# Mutating a nanobody against a lytic cellulose monooxygenase

The target is lytic cellulose monooxygenase (C4-dehydrogenating).

Target sequence: MKVLATLLASVGLVAAHGYVDNATIGGQYYQFYQPYMDPYMGNNKPQRISRSIPGNGPVENVDSIDVQCNAGSVPAPLHAPAAAGSTVTLHWTLWPDSHMGPVITYMARCPDSGCQNWSPGTSAVWFKIKEGGREGTSNNWAATPLMKSPATYQYTIPSCIRPGYYLVRHEIIALHAAWAYPGAQFYPGCHQLQVTGGGSANPSNLVSFPGAYKSTDPGVTYDAYRAQPYTIPGPAVFTC

Starting nanobody, numbered sequentially along the chain: EVQLVESGGGLVQAGGSLRLSCVASGIILSRIYNAWYRQPPGNERDWVATIDRASIDYADSVKGRFTVSRDNAKNTLYLQMNSLEPEDTATYYCWDNEHQIWGQGTLVTVSS

The predicted pose of the binder on its target:
Amino acid sequence: MKVLATLLASVGLVAAHGYVDNATIGGQYYQFYQPYMDPYMGNNKPQRISRSIPGNGPVENVDSIDVQCNAGSVPAPLHAPAAAGSTVTLHWTLWPDSHMGPVITYMARCPDSGCQNWSPGTSAVWFKIKEGGREGTSNNWAATPLMKSPATYQYTIPSCIRPGYYLVRHEIIALHAAWAYPGAQFYPGCHQLQVTGGGSANPSNLVSFPGAYKSTDPGVTYDAYRAQPYTIPGPAVFTC
Amino acid sequence: EVQLVESGGGLVQAGGSLRLSCVASGIILSRIYNAWYRQPPGNERDWVATIDRASIDYADSVKGRFTVSRDNAKNTLYLQMNSLEPEDTATYYCWDNEHQIWGQGTLVTVSS
């Protein structure tokens, strides 16, 4: 209680991890959910396109529902319109230079009524749309460019998917302590799109979260301090 | 070498005013998102005010009494605090969202 509050003065120094704090989608700026502001705004809380996250820290349990959209995440009220085939630019808070790892993006189709009252649970609904891992055996990772300002990352909405509402799951997996399990740190976040245009494709080879990643996967238990190849966890990238 | 340093805290009578400053060094303050937080004695850190591009937001408890501003030329974030109440007693912290860093804090004590 009161004694614990005096010890929290140093909390801000701990683990300057991160999250996606905004995006440009369809030429429009969207501030994402702000874990250090939104919970404190009461009835003045901004309506977001991104689902809530508890802070800038990781999820560590691959078998937890928290690996899907972060701990305690709830649907957001809004969607960003975006054309199939268009590029979304995500802006991360500046990524720590010690937190090397892959960057991976998935989509899932929401009900025709929208994402705002829906979560997939443990259903196999996710298809991978982009991945980046380790460049050979080097110290260059997909997360490395995010360690410098501007910390932006782009993905392209597949041009062939059906129009409608989609949930995007985007993550960094930090591997700086991943030589044993538990150790890998998952930084997932989810945001909501209304995809326009497109085609008639229904992606196959869908996975679940939790489910797609196992503690024994070579991309989850991995010694990043050795010069060795990296196998990105999860399914192959969906292509049109 | 990278830090945010708050100043301007102190002891003030209820109804008084203080102006807090937060000077960034080793980085340029974000032109997107900066904020003020406070931690009352024995309590958790609370959000006070945010400046996000051109948008400014305040916690209900301080709205109308506090004003946040940013001087890019001086690399400084400000909090003007008017009509101070004993409940405003706290350590005040500056936050830079891009770098995910806190300042060291400046103590404000409002006596009745």

All structures and outcomes here are computational predictions about the binding interface, not measurements.

## Design 1: Tyr33Asp, Asp52Asn and Arg53Tyr

The starting binder is the first reference, and with no reliable predicted placement, its contacts are unknown. Tyr33Asp puts an acid in CDR1, while Asp52Asn and Arg53Tyr remove two charges from CDR2.

The design ranks lower. Its placement is also uncertain, so contacts cannot explain why.

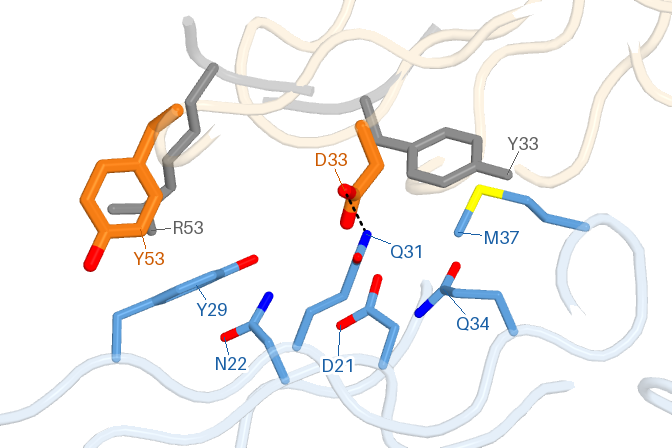
Tyr33Asp and Arg53Tyr, with old side chains gray, new ones orange, and target residues including Tyr29, Gln31 and Gln34 blue. In every panel, a dashed line is a polar contact in that particular model; the text counts only contacts that most of the models share.

## Design 2: Asp57Pro, Asn97Lys and Gln100Leu

Asp57Pro constrains the CDR2 backbone, while Asn97Lys and Gln100Leu exchange two CDR3 amides for a positive charge and a hydrocarbon.

Predicted affinity is lower. No dependable interface emerges, and the three effects cannot be separated.

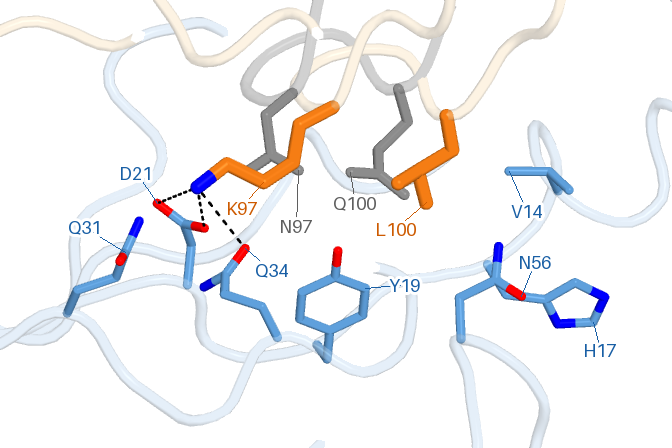
Gln100Leu and Asn97Lys near target His17, Tyr19, Asp21 and Asn56.

## Design 3: Arg53Trp

Arg53Trp replaces a flexible, charged CDR2 side chain with a broad aromatic one.

This is expected to reduce affinity. The complex remains too uncertain to suggest a cause.

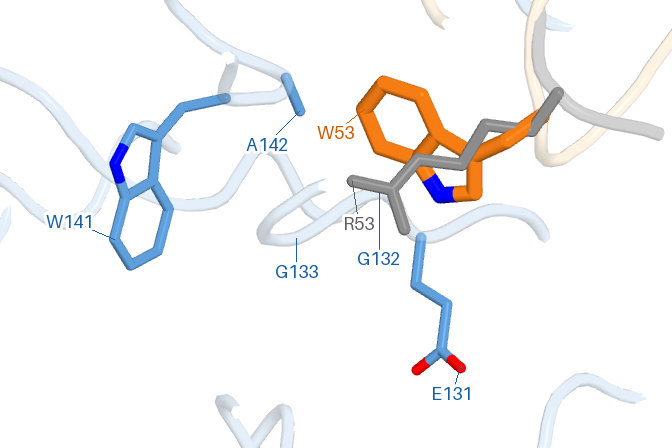
Arg53Trp, with the old binder overlaid on the new pose, near target Glu131 and Trp141.

## Design 4: Asn97Val

In CDR3, Asn97Val trades a hydrogen-bonding amide for a branched, nonpolar group.

It ranks lower, again without trustworthy contacts to interpret. The starting binder remains the reference.

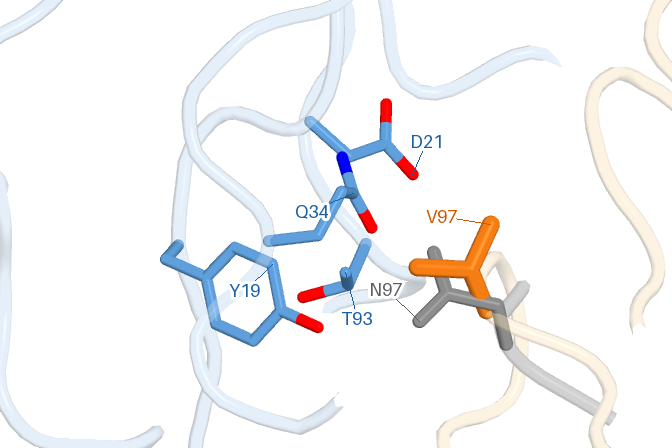
Asn97Val beside target Tyr19, Asp21, Gln34 and Thr93.

## Design 5: Asp57Tyr

Asp57Tyr replaces a short CDR2 acid, whose partners are unknown, with a phenol ring.

Predicted affinity is higher, and this becomes the reference. The binder now has a credible placement, with its Tyr57 against target Met37, Met41 and Pro46. Methionine and proline offer nonpolar surfaces that probably suit a ring better than a charge, which is costly to remove from water.

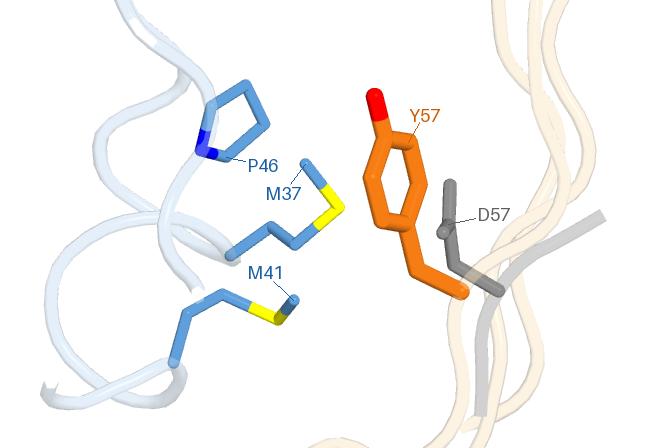
Asp57Tyr with target Met37, Met41 and Pro46.

## Design 6: Glu98His

Glu98His alters a CDR3 residue that hydrogen-bonds to target Ser149 and, backbone to backbone, to target Leu94.

The mutation is expected to enhance affinity and is kept. Histidine preserves both bonds, adds one to the backbone of target Trp92, and rests against target Thr93 and Leu94. Its advantage is likely that it combines hydrogen bonding with a flat packing surface.

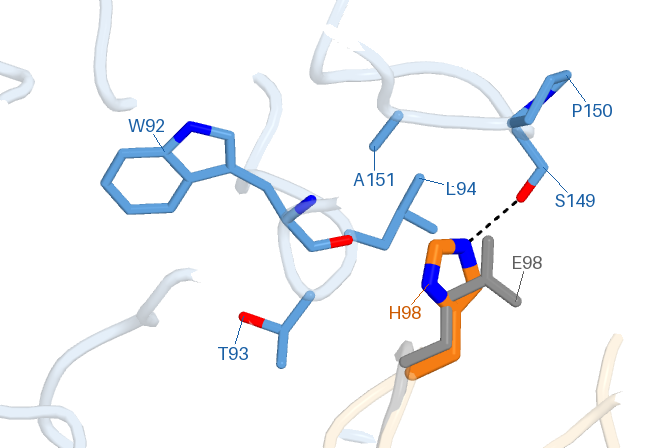
Glu98His among target Trp92, Thr93, Leu94 and Ser149.

## Design 7: Tyr57Leu and Asn97Ser

Tyr57Leu removes the ring lying on the target's methionine patch. Asn97Ser shortens a side chain that hydrogen-bonds to target Tyr19, Asp21 and Gln34.

The pair ranks far lower, and the binder loses its defined placement. Leucine may cover the patch poorly, serine may fall short of the polar partners, or both.

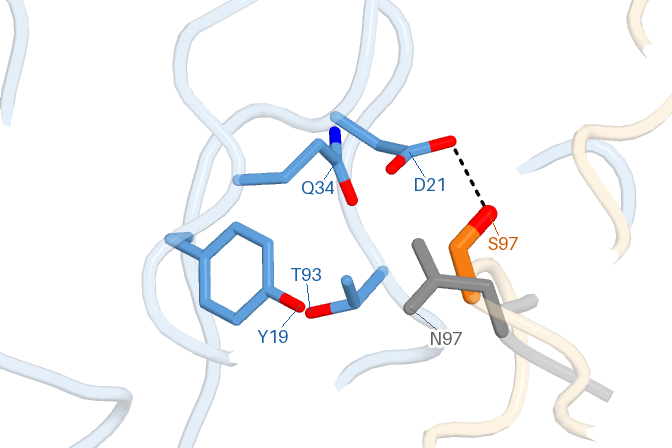
Asn97Ser near target Tyr19, Asp21 and Gln34.

## Design 8: Thr50Ser, Asp52Asn and His98Tyr

In CDR2, Thr50Ser trims a residue touching target Met37, and Asp52Asn neutralizes one hydrogen-bonded to target Gln31. His98Tyr enlarges the CDR3 ring beside target Thr93 and Leu94.

Predicted affinity is much lower, with no reliable arrangement of the complex. Each mutation disturbs an existing contact, so any could be responsible.

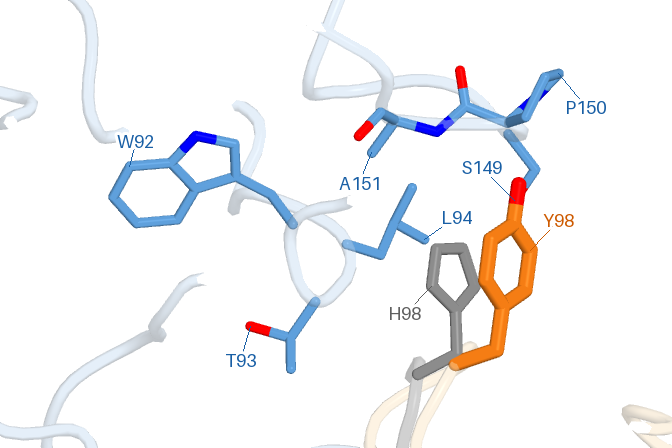
His98Tyr, overlaid on the earlier design's pose, beside target Trp92, Leu94 and Ser149.

## Design 9: Tyr33Leu

Tyr33Leu puts a smaller, aliphatic side chain where CDR1 leans on target Gln34.

The design ranks higher and becomes the reference. Leucine touches the same glutamine. It may fit more comfortably, but the contacts alone do not explain the gain.

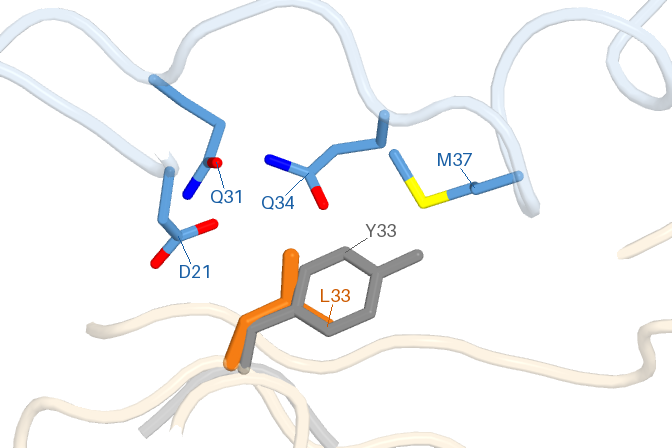
Tyr33Leu with target Asp21, Gln31, Gln34 and Met37.

## Design 10: Arg31Glu, Asn34Thr and Ser55Thr

Arg31Glu and Asn34Thr in CDR1, and Ser55Thr in CDR2, change binder residues that make no consistent contact with the target.

Together they are expected to enhance affinity, and all three carry forward. The new residues also lack steady partners, although binder Trp102 now meets target Leu8. An indirect effect on loop shape or charge is plausible, but no single mutation can be credited.

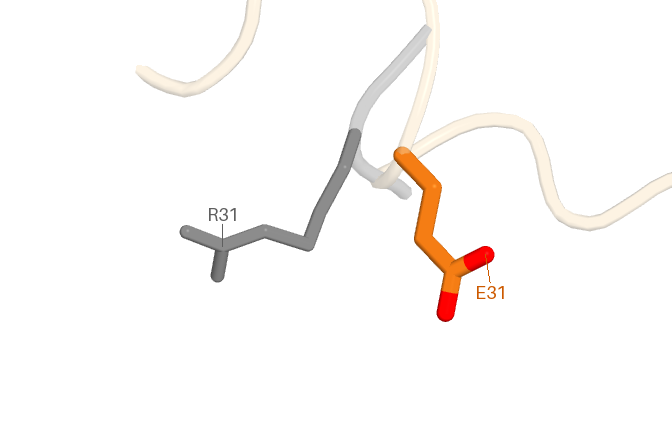
Arg31Glu, with no target residue close enough to show.

## Design 11: Leu33Glu and Tyr57Ile

Leu33Glu brings a charge to the contact with target Gln34. Tyr57Ile replaces the ring on target Met37, Met41 and Pro46 with a branched chain.

This design ranks far below the reference and cannot be placed with confidence. Lost aromatic packing is one possible cause, and a partly buried glutamate is another.

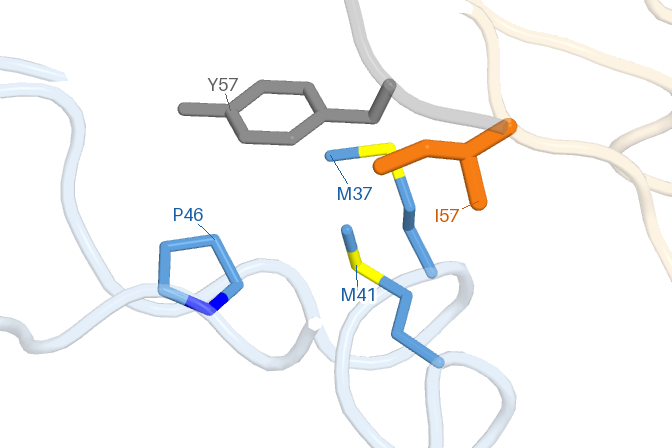
Tyr57Ile beside target Met37, Met41 and Pro46.

## Design 12: His98Val

His98Val changes the CDR3 residue that lies against target Thr93 and Leu94 and hydrogen-bonds to target Ser149.

Affinity is predicted to be much lower. Valine keeps only the backbone bond to target Leu94. Because this mutation stands alone, it suggests that histidine's packing and polar contact matter well beyond the backbone pairing.

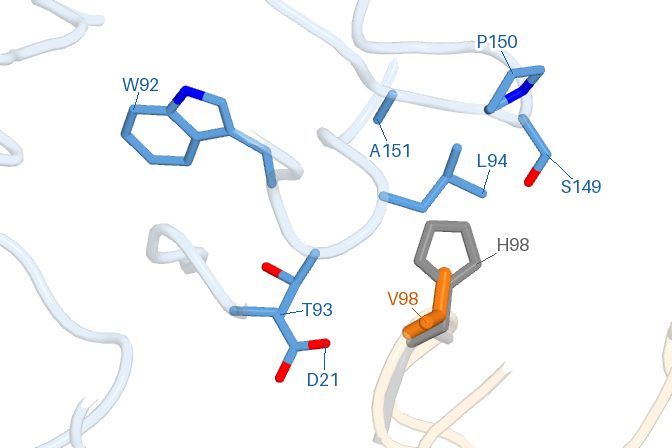
His98Val among target Trp92, Thr93, Leu94 and Ser149.

## Design 13: Leu33Ser, Tyr57Leu and Asn97Leu

Leu33Ser shrinks the residue on target Gln34, and Tyr57Leu takes the ring off the methionine patch. Asn97Leu removes the amide facing target Tyr19, Asp21 and Gln34.

The combination is expected to reduce affinity sharply, and its interface is unresolved. Leucine's side chain cannot replace the amide's hydrogen bonds, which may compound packing losses at the other two sites.

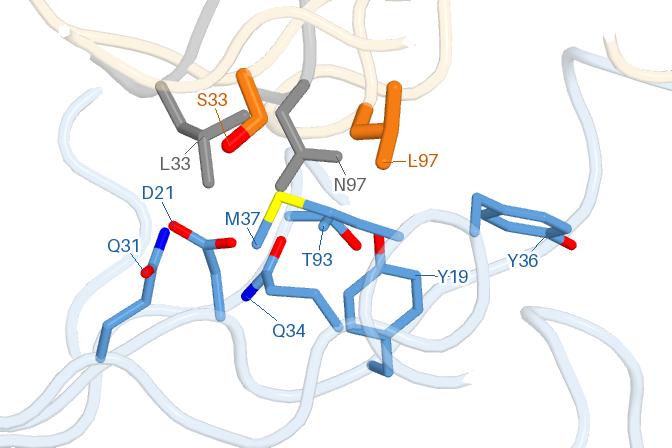
Asn97Leu and Leu33Ser near target Tyr19, Asp21, Gln31 and Gln34.

## Design 14: Ile56Thr and Asn97Gln

Ile56Thr changes a CDR2 residue with no regular target partner. Asn97Gln lengthens by one carbon the side chain bonded to target Tyr19, Asp21 and Gln34.

Predicted affinity is higher, and both mutations join the reference. Binder Gln97 retains those bonds and also presses against target Tyr19 and Asp21, while binder Thr56 still lacks a partner. Elsewhere, binder Trp95 gains contact with target Tyr36, and binder Gln100 trades a hydrogen bond with target Tyr19 for one with the backbone of target His17. The longer amide may fit better, though its effect is not isolated.

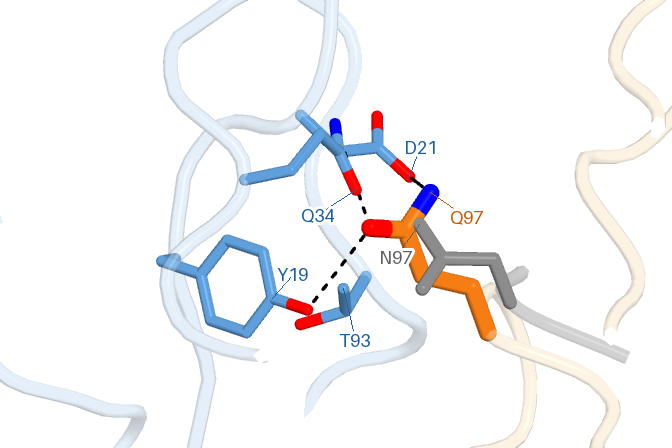
Asn97Gln with target Tyr19, Asp21, Gln34 and Thr93.

## Design 15: Leu33Thr and His98Val

Leu33Thr shortens the side chain on target Gln34. His98Val removes a ring that now sits against target His91 and Leu94.

The result ranks far lower. Binder Thr33 only grazes target Asp21, Tyr29 and Gln31. Valine touches target His91 and keeps the backbone bond, but loses the bond to target Ser149. Binder Trp95 and Gln97 release target Tyr36 and Tyr19, respectively, although binder Trp47 gains target Tyr40. Design 12 suggests that His98Val could explain much of the drop.

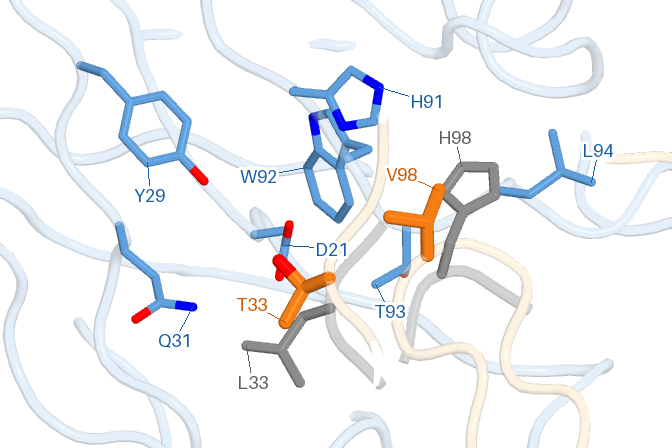
His98Val and Leu33Thr near target Tyr29, Gln31, His91 and Leu94.

## Design 16: Tyr57Leu and Ile101Val

Tyr57Leu replaces the ring on target Met37, Met41 and Pro46, while Ile101Val trims a CDR3 residue without a persistent target contact.

Predicted affinity is much lower, and the placement becomes uncertain. Losing tyrosine is the likelier cause, since every design that replaces it fares similarly, though always alongside other mutations.

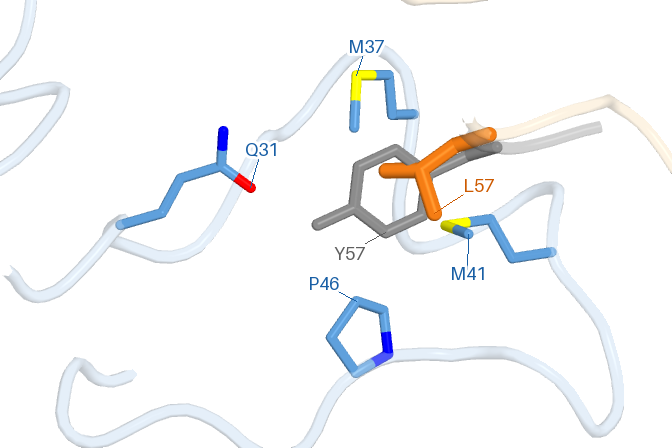
Tyr57Leu beside target Gln31, Met37, Met41 and Pro46.

## The overall best design

Design 14 ranks highest, far above the start, and has a confidently predicted interface. It carries Arg31Glu, Tyr33Leu, Asn34Thr, Ser55Thr, Ile56Thr, Asp57Tyr, Asn97Gln and Glu98His.

Final sequence: EVQLVESGGGLVQAGGSLRLSCVASGIILSEILTAWYRQPPGNERDWVATIDRATTYYADSVKGRFTVSRDNAKNTLYLQMNSLEPEDTATYYCWDQHHQIWGQGTLVTVSS

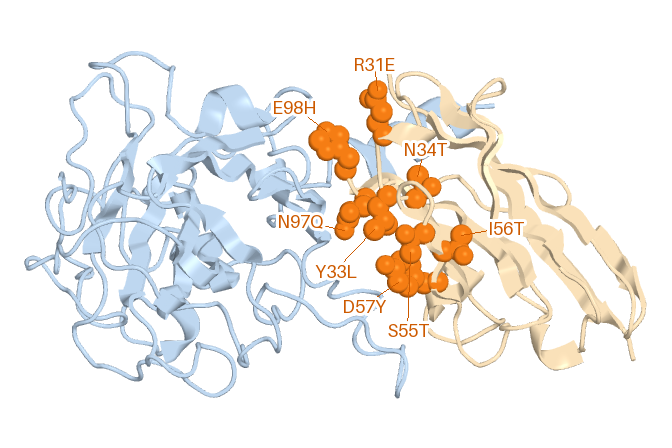
The final complex, with the target pale blue, the binder pale orange, and side chains that differ from the start as orange spheres.

## What this target wants from a binder

The predictions favor tyrosine at binder position 57 to cover target Met37, Met41 and Pro46, histidine at 98 to combine packing and hydrogen bonding around target Leu94 and Ser149, and leucine at 33 against target Gln34. Single mutations support all three. At binder position 97 they favor an amide facing target Tyr19, Asp21 and Gln34, probably glutamine.

Other binder residues complete the modelled interface. Trp47 and Thr50 join the methionine patch, Tyr37 and Trp95 engage target Tyr36, Asp52 and Arg53 meet target Tyr29, and Gln100 hydrogen-bonds to target His17 and Asn56.

The clearest thing to avoid is valine at binder position 98. On evidence from combined mutations, the predictions also disfavor aliphatic side chains at 57, small polar or acidic ones at 33, and loss of the amide at 97.